# Minibinder design against UPF0235 protein LBMAG48_24980

Target, a Planctomycetota protein or possibly one domain of it: MAHKKSPPQTEPQRKSEKPSAFAWLAAQTPTQIDIRLKVVPGSRKTEIAGTYGDRLKIKVSAPPEDGKANAAVCDLLARTLGVSPRDVAIVAGATSPEKIVRIVGNCDLGKLA

Starting binder, 63 residues: NEEEEEGLSPEERRERLRRLIREERELHGKYFREARRKGDKEQMRILLRQFLKVLRILIKRNQ

Backbone model:
């Protein structure tokens, strides 16, 4: 009988931990942010699926045709970040699952984590 | 109140603006040449619109 419990015995400490950079951040200037994406079309749900290597994995229910999936990705990101869809665009990889999206202006990238 | 960057002269602000515009032009050029090589005219329009929007913001912030 191996009943080994090693729970943390210390009380939770108040630590303010913010990543200084996200793995999927491709570029950041005072006026825009570029994010590396991995897009999975044909999923059951449109959602941000977390970090996948150096990319932000995004599942979309839209079909793989680049026009529909790209629009769905930009719309999801705009809604999640609270920015206008006009400020979100695919700038590279429009016909590839590996894309770069640009967001113009400032936003809280923590909302994507 | 701009507590940061108060050490920049007007000439230093202009030089910073020129550097930022150059960097953005280079990144835009990379994406734009790729779209042109592929004949993707819709992508070219999107990139130009985004580039002009970024330039407008940069210029306004560095008046």
């Amino acid at each position: 009988m191996a009943h080994k419990k090693s729970p943390p015995q210390t009380e939770p400490q108040r630590k303010s931990e913010k990543p200084s950079a996200f793995a999927w951040l491709a570029a950041q200037t005072p006026t825009q942010i570029d994010i590396r994406l991995k897009v999975v079309p044909g999923s059951r749900k449109t959602e941000i699926a977390g970090t996948y290597g150096d990319r932000l994995k995004i599942k979309v229910s839209a079909p793989p045709e680049d026009g529909k999936a790209n629009a769905a990705v930009c719309d999801l990101l705009a809604r999640t970040l609270g920015v206008s869809p006009r400020d979100v665009a695919i700038v590279a990889g429009a016909t590839s699952p590996e894309k770069i999206v640009r967001i113009v202006g400032n936003c809280d990238l923590g909302k994507l984590a | 109140n701009e507590e940061e960057e108060e050490g920049l002269s007007p000439e230093e602000r202009r030089e910073r603006l020129r550097r930022l515009i150059r960097e953005e032009r280079e990144l835009h050029g990379k994406y734009f040449r790729e779209a042109r090589r592929k004949g993707d005219k819709e992508q070219m329009r999107i990139l130009l619109r985004q580039f002009l929007k970024v330039l407008r913001i940069l210029i306004k912030r560095n008046q």

The binder's two helices lay against target strands carrying T29, Q32, D34, V88 to A92, R102 and V104, and loops carrying P30, T31, R86, D87, G105 and N106. All structures and binding outcomes here were computed, not measured. Each round made swaps in the binder and compared the result with the baseline, the best design up to then.

## 1. Q43S, K53R, V54E

On helix 2, Q43 hydrogen-bonded to the target's I90 backbone. K53 bonded to the target's R86 backbone and formed a salt bridge with D87, while V54 rested against target Q32 and V104.

In our computational screen, these swaps were predicted to weaken binding greatly. No reliable pose emerged. Serine may have been too short to reach I90, and glutamate may have put a charge against nonpolar V104.

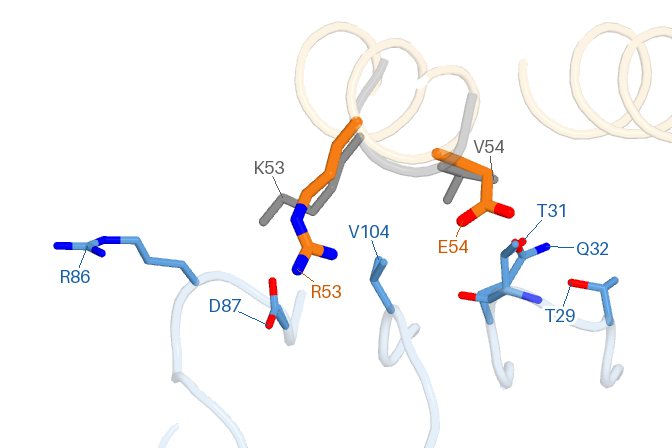
V54E and K53R laid onto the earlier pose near target Q32, D87 and V104, with old side chains gray, new ones orange and target residues blue. Only one of the repeated predictions is pictured each time, with dashes for its possible hydrogen bonds; the text follows the consensus of the predictions, so the two can differ.

## 2. L27A, Y31F, V54S

On helix 1, L27 grazed target Q32, D34 and R102. Y31 hydrogen-bonded to target D34 and lay against V91, A92, I100 and R102. V54 met target Q32 and V104.

The variant was predicted to be roughly affinity-preserving, and the baseline stayed. F31 lost the D34 bond but still covered target V91, A92 and R102, suggesting that the ring mattered more than the hydroxyl. A27 and S54 made only faint contact.

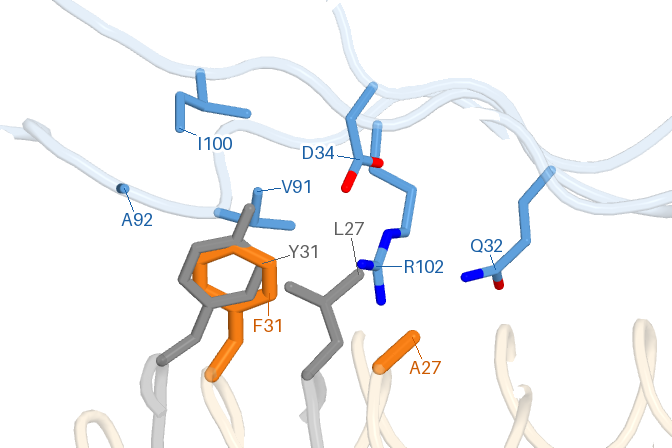
Y31F and L27A near target D34, V91, A92 and R102.

## 3. Y31H, L47F, R61Y

Y31 covered the target's V91 and A92. On helix 2, L47 also touched target V91, and R61 hydrogen-bonded to the target's P30 backbone.

Predicted affinity fell far below the baseline, with no dependable pose. A polar histidine and a bulkier phenylalanine may both have fitted poorly around V91.

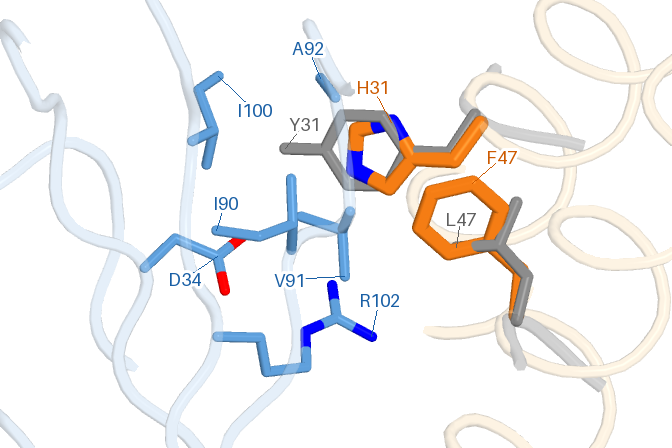
Y31H and L47F laid onto the earlier pose near target V91, A92 and R102.

## 4. Y31F, K38R, V54S

Y31 bonded to target D34, V54 touched target Q32 and V104, and K38 on helix 1 had no lasting contact.

The screen predicted stronger binding, and this became the baseline. F31 kept tyrosine's packing, S54 touched target Q32, and R38 stayed free. Binder E24 gained a bond to the target's T31 backbone, and L27 reached target A27 and T29, although K53 lost its R86 bond. Helix 1 may have settled more closely. Round 2 shared two of these swaps without a gain, so none clearly earned the credit.

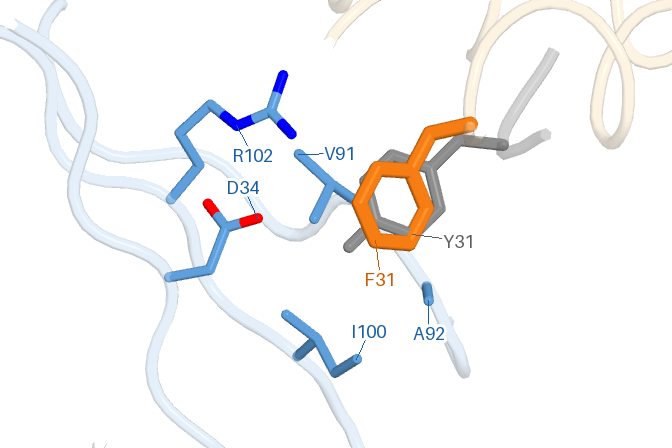
Y31F near target D34, V91, A92, I100 and R102.

## 5. L27M, L47H, R61E

L27 lay against target A27, T29, Q32 and R102, and L47 against target V91. R61 bonded to the target's P30 backbone and N106.

The variant was predicted to be strongly affinity-lowering and could not be placed reliably. Glutamate cannot donate arginine's hydrogen bonds, and histidine probably suited V91 less than leucine did.

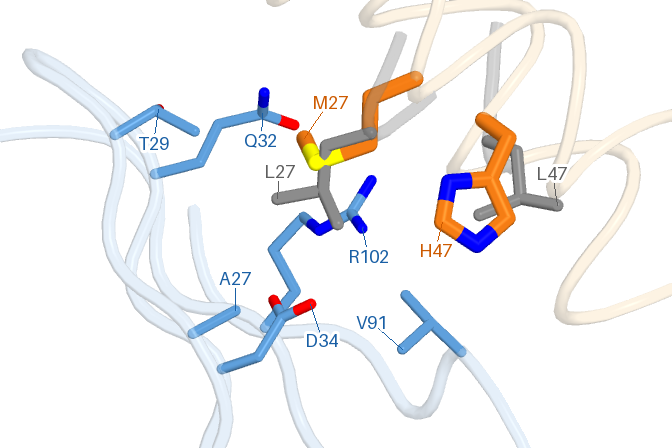
L27M and L47H laid onto the earlier pose near target T29, Q32, V91 and R102.

## 6. L27A, Q50L, K60A

L27 touched the target around T29 and R102. On helix 2, Q50 bonded to the target's D87 backbone and touched A89 and V104, while K60 made no lasting contact.

Predicted affinity rose far above the baseline, and all three swaps were carried forward. L50 nestled against target D87, R102 and V104, and the backbone of binder A27 bonded to target R102. A60 stayed free. Binder R49 gained a bond to the target's R86 backbone and E24 settled against T31, while E24 and S54 lost contacts with target Q32. Leucine plausibly gave V104 a better nonpolar partner, and alanine may have made room for R102, though neither was tested alone.

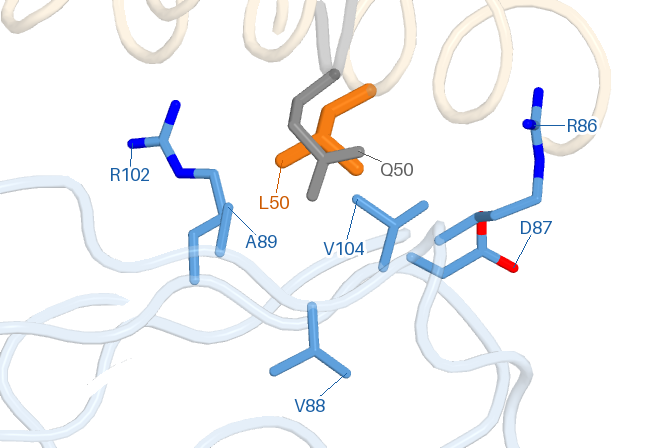
Q50L near target D87, A89, R102 and V104.

## 7. F31L, L50H, K53S

F31 covered target V91, A92 and R102. L50 and K53 both met target D87 and V104, with K53 forming the salt bridge.

The swaps were predicted to weaken binding sharply, and the pose became uncertain. Losing the ring, the nonpolar leucine and the charge pair probably undermined both helices' contacts.

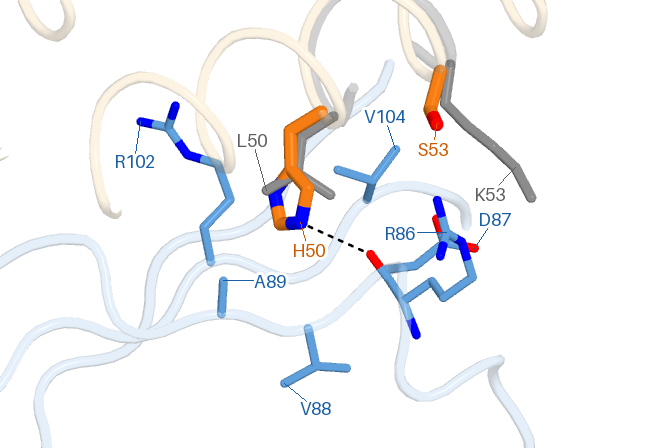
L50H and K53S near target D87, R102 and V104.

## 8. R18M, R33E, E42K

R18 and R33 on helix 1, and E42 on helix 2, had no lasting target contact.

The variant was predicted to be about affinity-preserving and was not kept. The new residues also stayed clear of the target, which probably explains why two charge reversals mattered little.

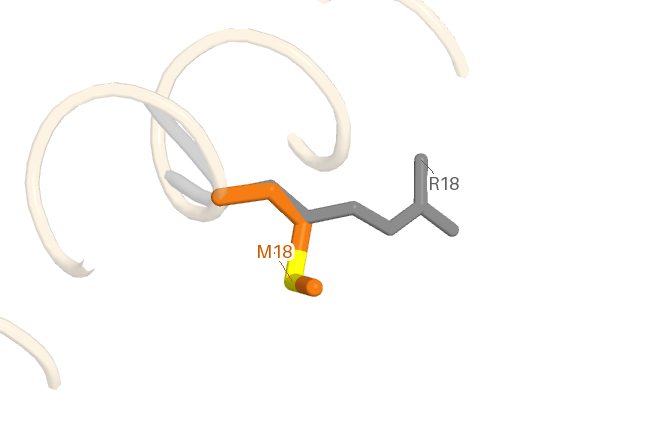
R18M, with the old binder laid onto the new pose and no target residue close enough to draw.

## 9. N1Q, R18M, R25E

N1, in the terminal loop, and R18 and R25, on helix 1, made no persistent contact with the target.

Predicted affinity roughly matched the baseline, which stayed. None of the replacements engaged the target, again suggesting tolerance away from the interface.

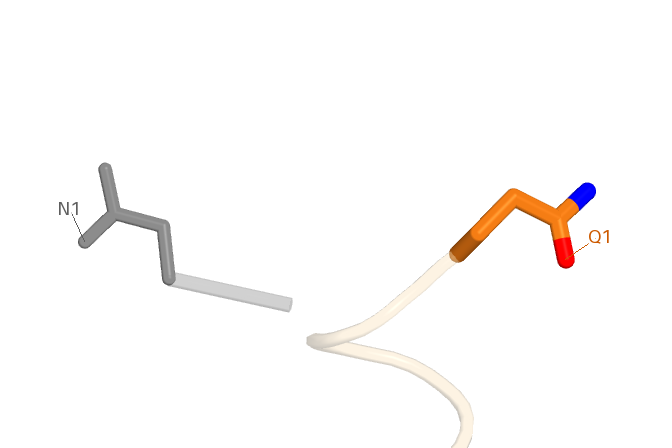
N1Q, with the old binder laid onto the new pose and no target residue close enough to draw.

## 10. L20F, L50I, S54Y

L20 on helix 1 brushed target P30. L50 lay against target D87, R102 and V104, and S54 skimmed target T31, Q32 and V104.

The screen predicted much weaker binding and gave no trustworthy pose. Tyrosine may have crowded the space serine occupied, and isoleucine, which branches nearer the backbone, may not have reproduced leucine's fit.

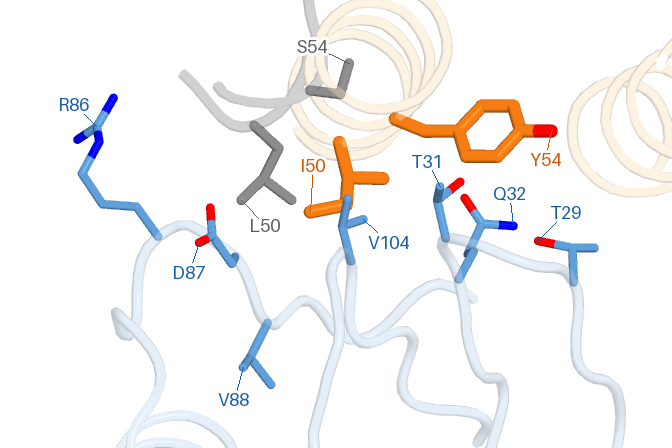
L50I and S54Y near target T31, Q32, D87 and V104.

## 11. L20F, R49Y, L50P

L20 grazed target P30, and L50 touched target V104. R49 lay along target R86 and bonded to its backbone despite their like charges.

The variant was predicted to be severely affinity-lowering, with no settled pose. Proline probably disrupted helix 2 in the middle of its binding face, obscuring the other swaps' effects.

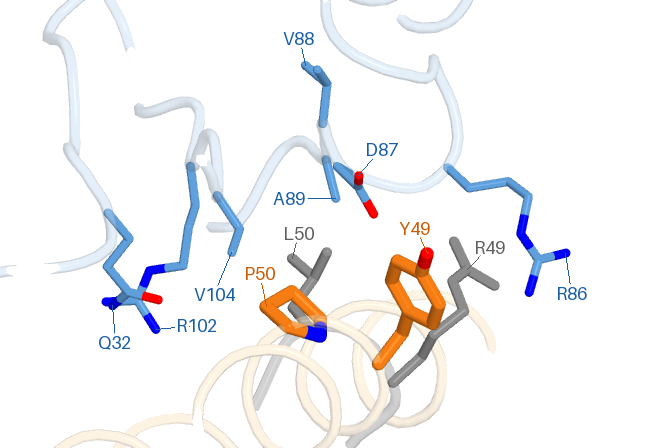
L50P and R49Y laid onto the earlier pose near target R86, D87 and V104.

## 12. E24R, Q43N, R49W

E24 hydrogen-bonded to target T29 and T31, including the T31 backbone. Q43 and R49 bonded to the target backbone at I90 and R86, respectively.

Computed affinity dropped far below the baseline, and no reliable pose was found. Arginine cannot accept hydrogen bonds as glutamate does, asparagine is shorter than glutamine, and tryptophan is bulky and rigid, so all three anchors may have suffered.

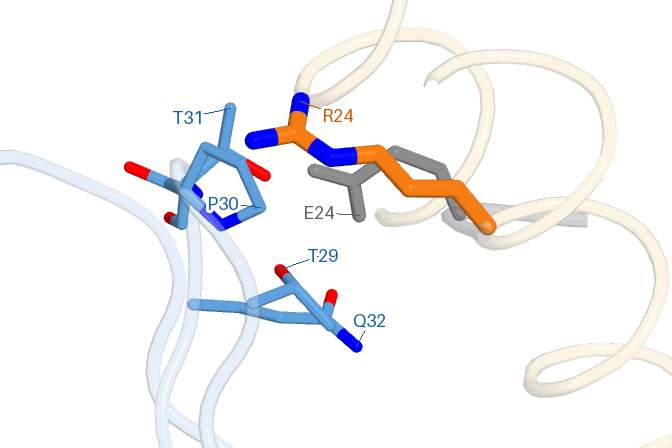
E24R laid onto the earlier pose near target T29, P30, T31 and Q32.

## 13. E23M, Q43M, L50R

E23 on helix 1 skimmed target T29 and P30, Q43 bonded to the target's I90 backbone, and L50 met target D87, R102 and V104.

The swaps were predicted to weaken binding greatly. M23 touched target P30, and M43 traded the I90 bond for contact with V91. R50 bonded to the target backbone at R86 and V88, while binder R49 lost its R86 bond. The new bonds apparently did not repay those losses and the cost of a charge beside V104.

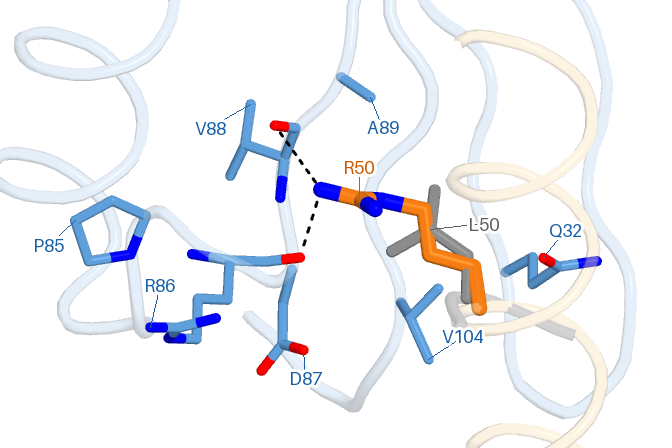
L50R near target R86, D87, V88, A89 and V104.

## 14. E24Y, I57Y, R61H

E24 bonded to target T29 and T31. Near the end of helix 2, I57 rested on target T31 and R61 bonded to the P30 backbone.

The variant was predicted to be strongly affinity-lowering. Y24 kept the threonine bonds and Y57 added contact with target V104 and G105, but H61 disengaged. Losing the P30 bond may have contributed, though the contacts did not explain so large a drop.

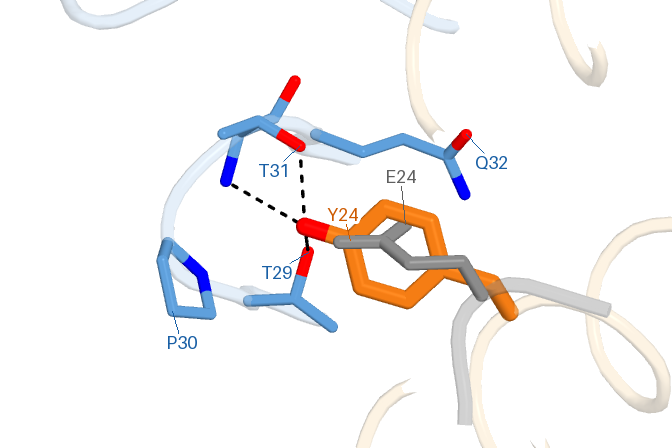
E24Y near target T29, P30, T31 and Q32.

## 15. E24D, F31Y, L58E

E24 bonded to target T29 and T31, F31 covered target V91, A92 and R102, and L58 on helix 2 leaned on target T31.

Predicted affinity was far below the baseline. D24 only grazed the threonines, probably being too short, and binder A27 lost its R102 bond. Y31 kept the ring contacts without regaining the D34 bond. E58 still met T31, but with a charge that may have been costly to bury.

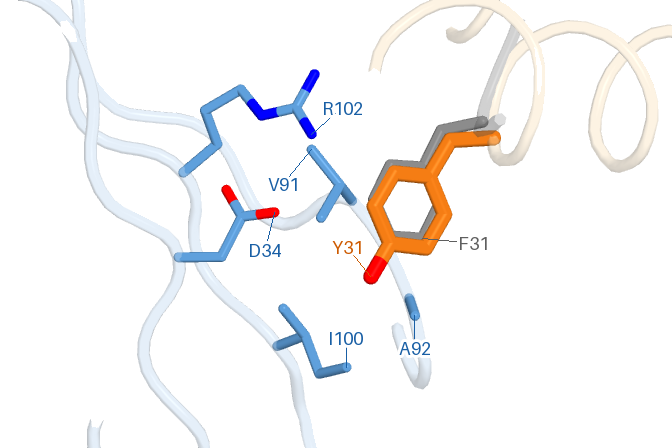
F31Y near target D34, V91, A92 and R102.

## 16. L20R, E23K, A27K

L20 and E23 brushed target P30, and the backbone of binder A27 bonded to target R102.

The screen predicted weaker binding. R20 still grazed P30, and K23 lost contact. K27 formed a salt bridge with target D34 but lacked the backbone bond and sat close to positive R102, where repulsion may have outweighed the new pairing.

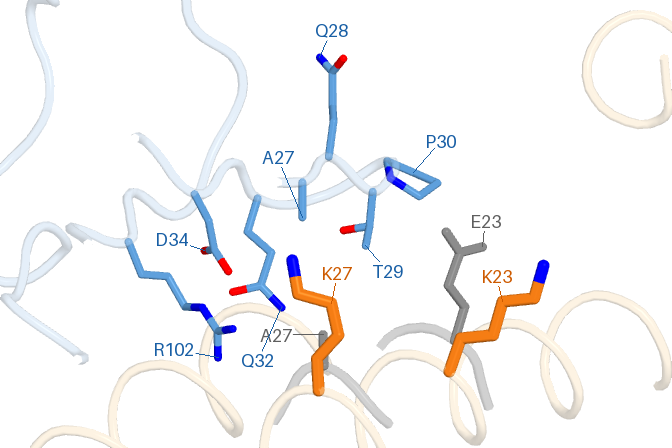
A27K and E23K near target T29, P30, D34 and R102.

## 17. F31S, L47K, K53M

F31 and L47 shared target V91, and K53 paired with target D87.

The variant was predicted to be heavily affinity-lowering and had no convincing pose. The likely causes were the loss of nonpolar cover over V91 and methionine's inability to form a salt bridge.

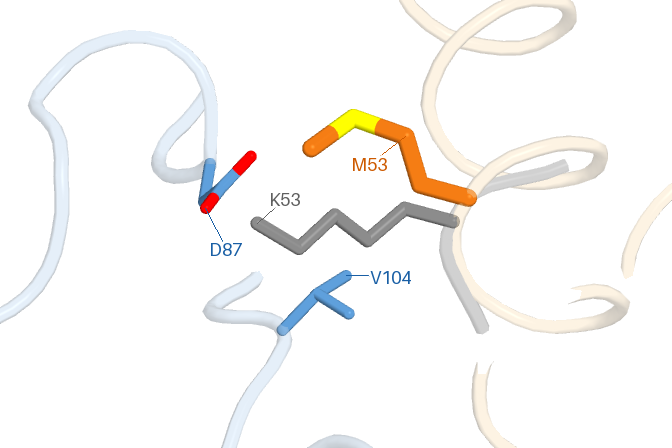
K53M laid onto the earlier pose near target D87 and V104.

## 18. L50A, I57L, L58A

L50 lay against target D87, R102 and V104, while I57 and L58 both touched target T31.

Modelled affinity fell far below the baseline, and the pose was unreliable. The two alanines probably left gaps along helix 2, masking any effect of the milder I57L.

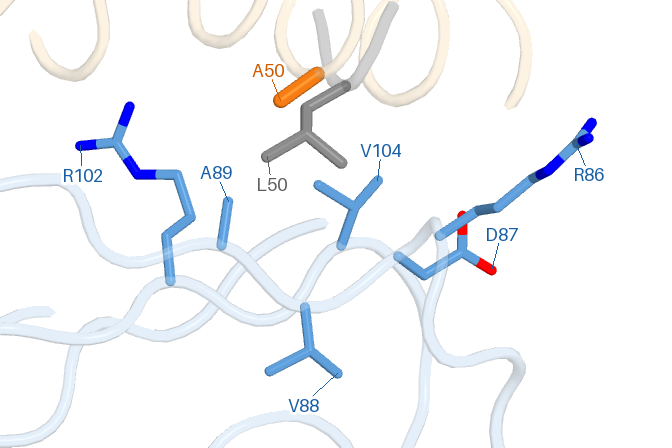
L50A near target D87, R102 and V104.

## 19. E23D, E24K, L47K

E23 skimmed target T29 and P30, E24 bonded to both target threonines there, and L47 touched target V91.

The swaps were predicted to weaken binding greatly. D23 lost contact, K24 kept the threonine side-chain bonds but not the backbone one, and K47 still met V91. Binder A27 and Q43 lost their bonds, and L58 left target T31, suggesting that the lysines shifted the wider fit.

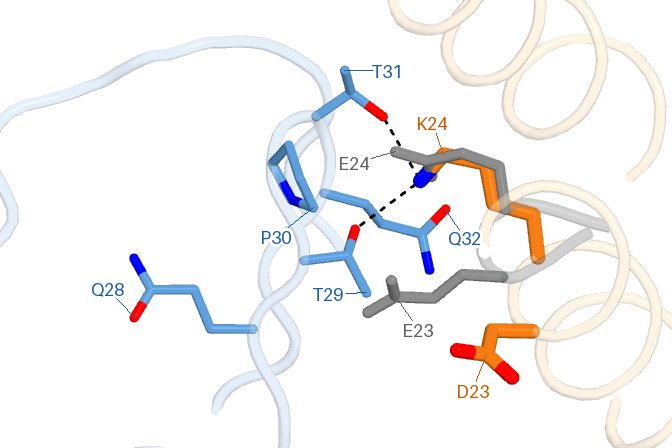
E24K and E23D near target T29, P30 and T31.

## The final design and what the target wants

The best design came from round 6 and carried L27A, Y31F, K38R, Q50L, V54S and K60A. It was predicted to bind far better than the start, with a confidently modelled interface.

Final binder: NEEEEEGLSPEERRERLRRLIREEREAHGKFFREARRRGDKEQMRILLRLFLKSLRILIARNQ

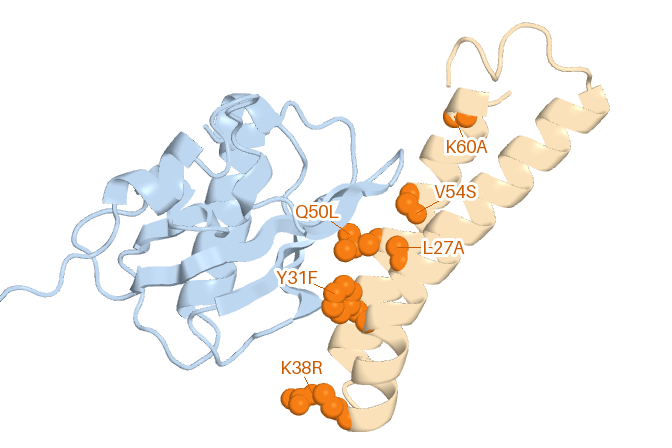
The final complex, with the target pale blue, the binder pale orange and side chains that differ from the start as orange spheres.

Because swaps came in groups, the preference at each position is an inference. The predictions favored a nonpolar center on the binder: F31 and L47 over target V91, and L50 against target V104, with I57 and L58 covering target T31. They also favored small residues at binder positions 27 and 54.

Around that center, the favored polar anchors were binder E24 to target T29 and T31, and K53 to target D87. Binder Q43, R49 and R61 reached the target backbone at I90, R86 and P30, respectively.

The predictions disfavored variants that shortened those anchors, removed the six-membered ring at binder position 31, replaced L47 or L50, or brought a positive charge near target R102. Extra contacts alone did not ensure a predicted gain, while swaps at binder positions 1, 18, 25, 33 and 42 made little difference.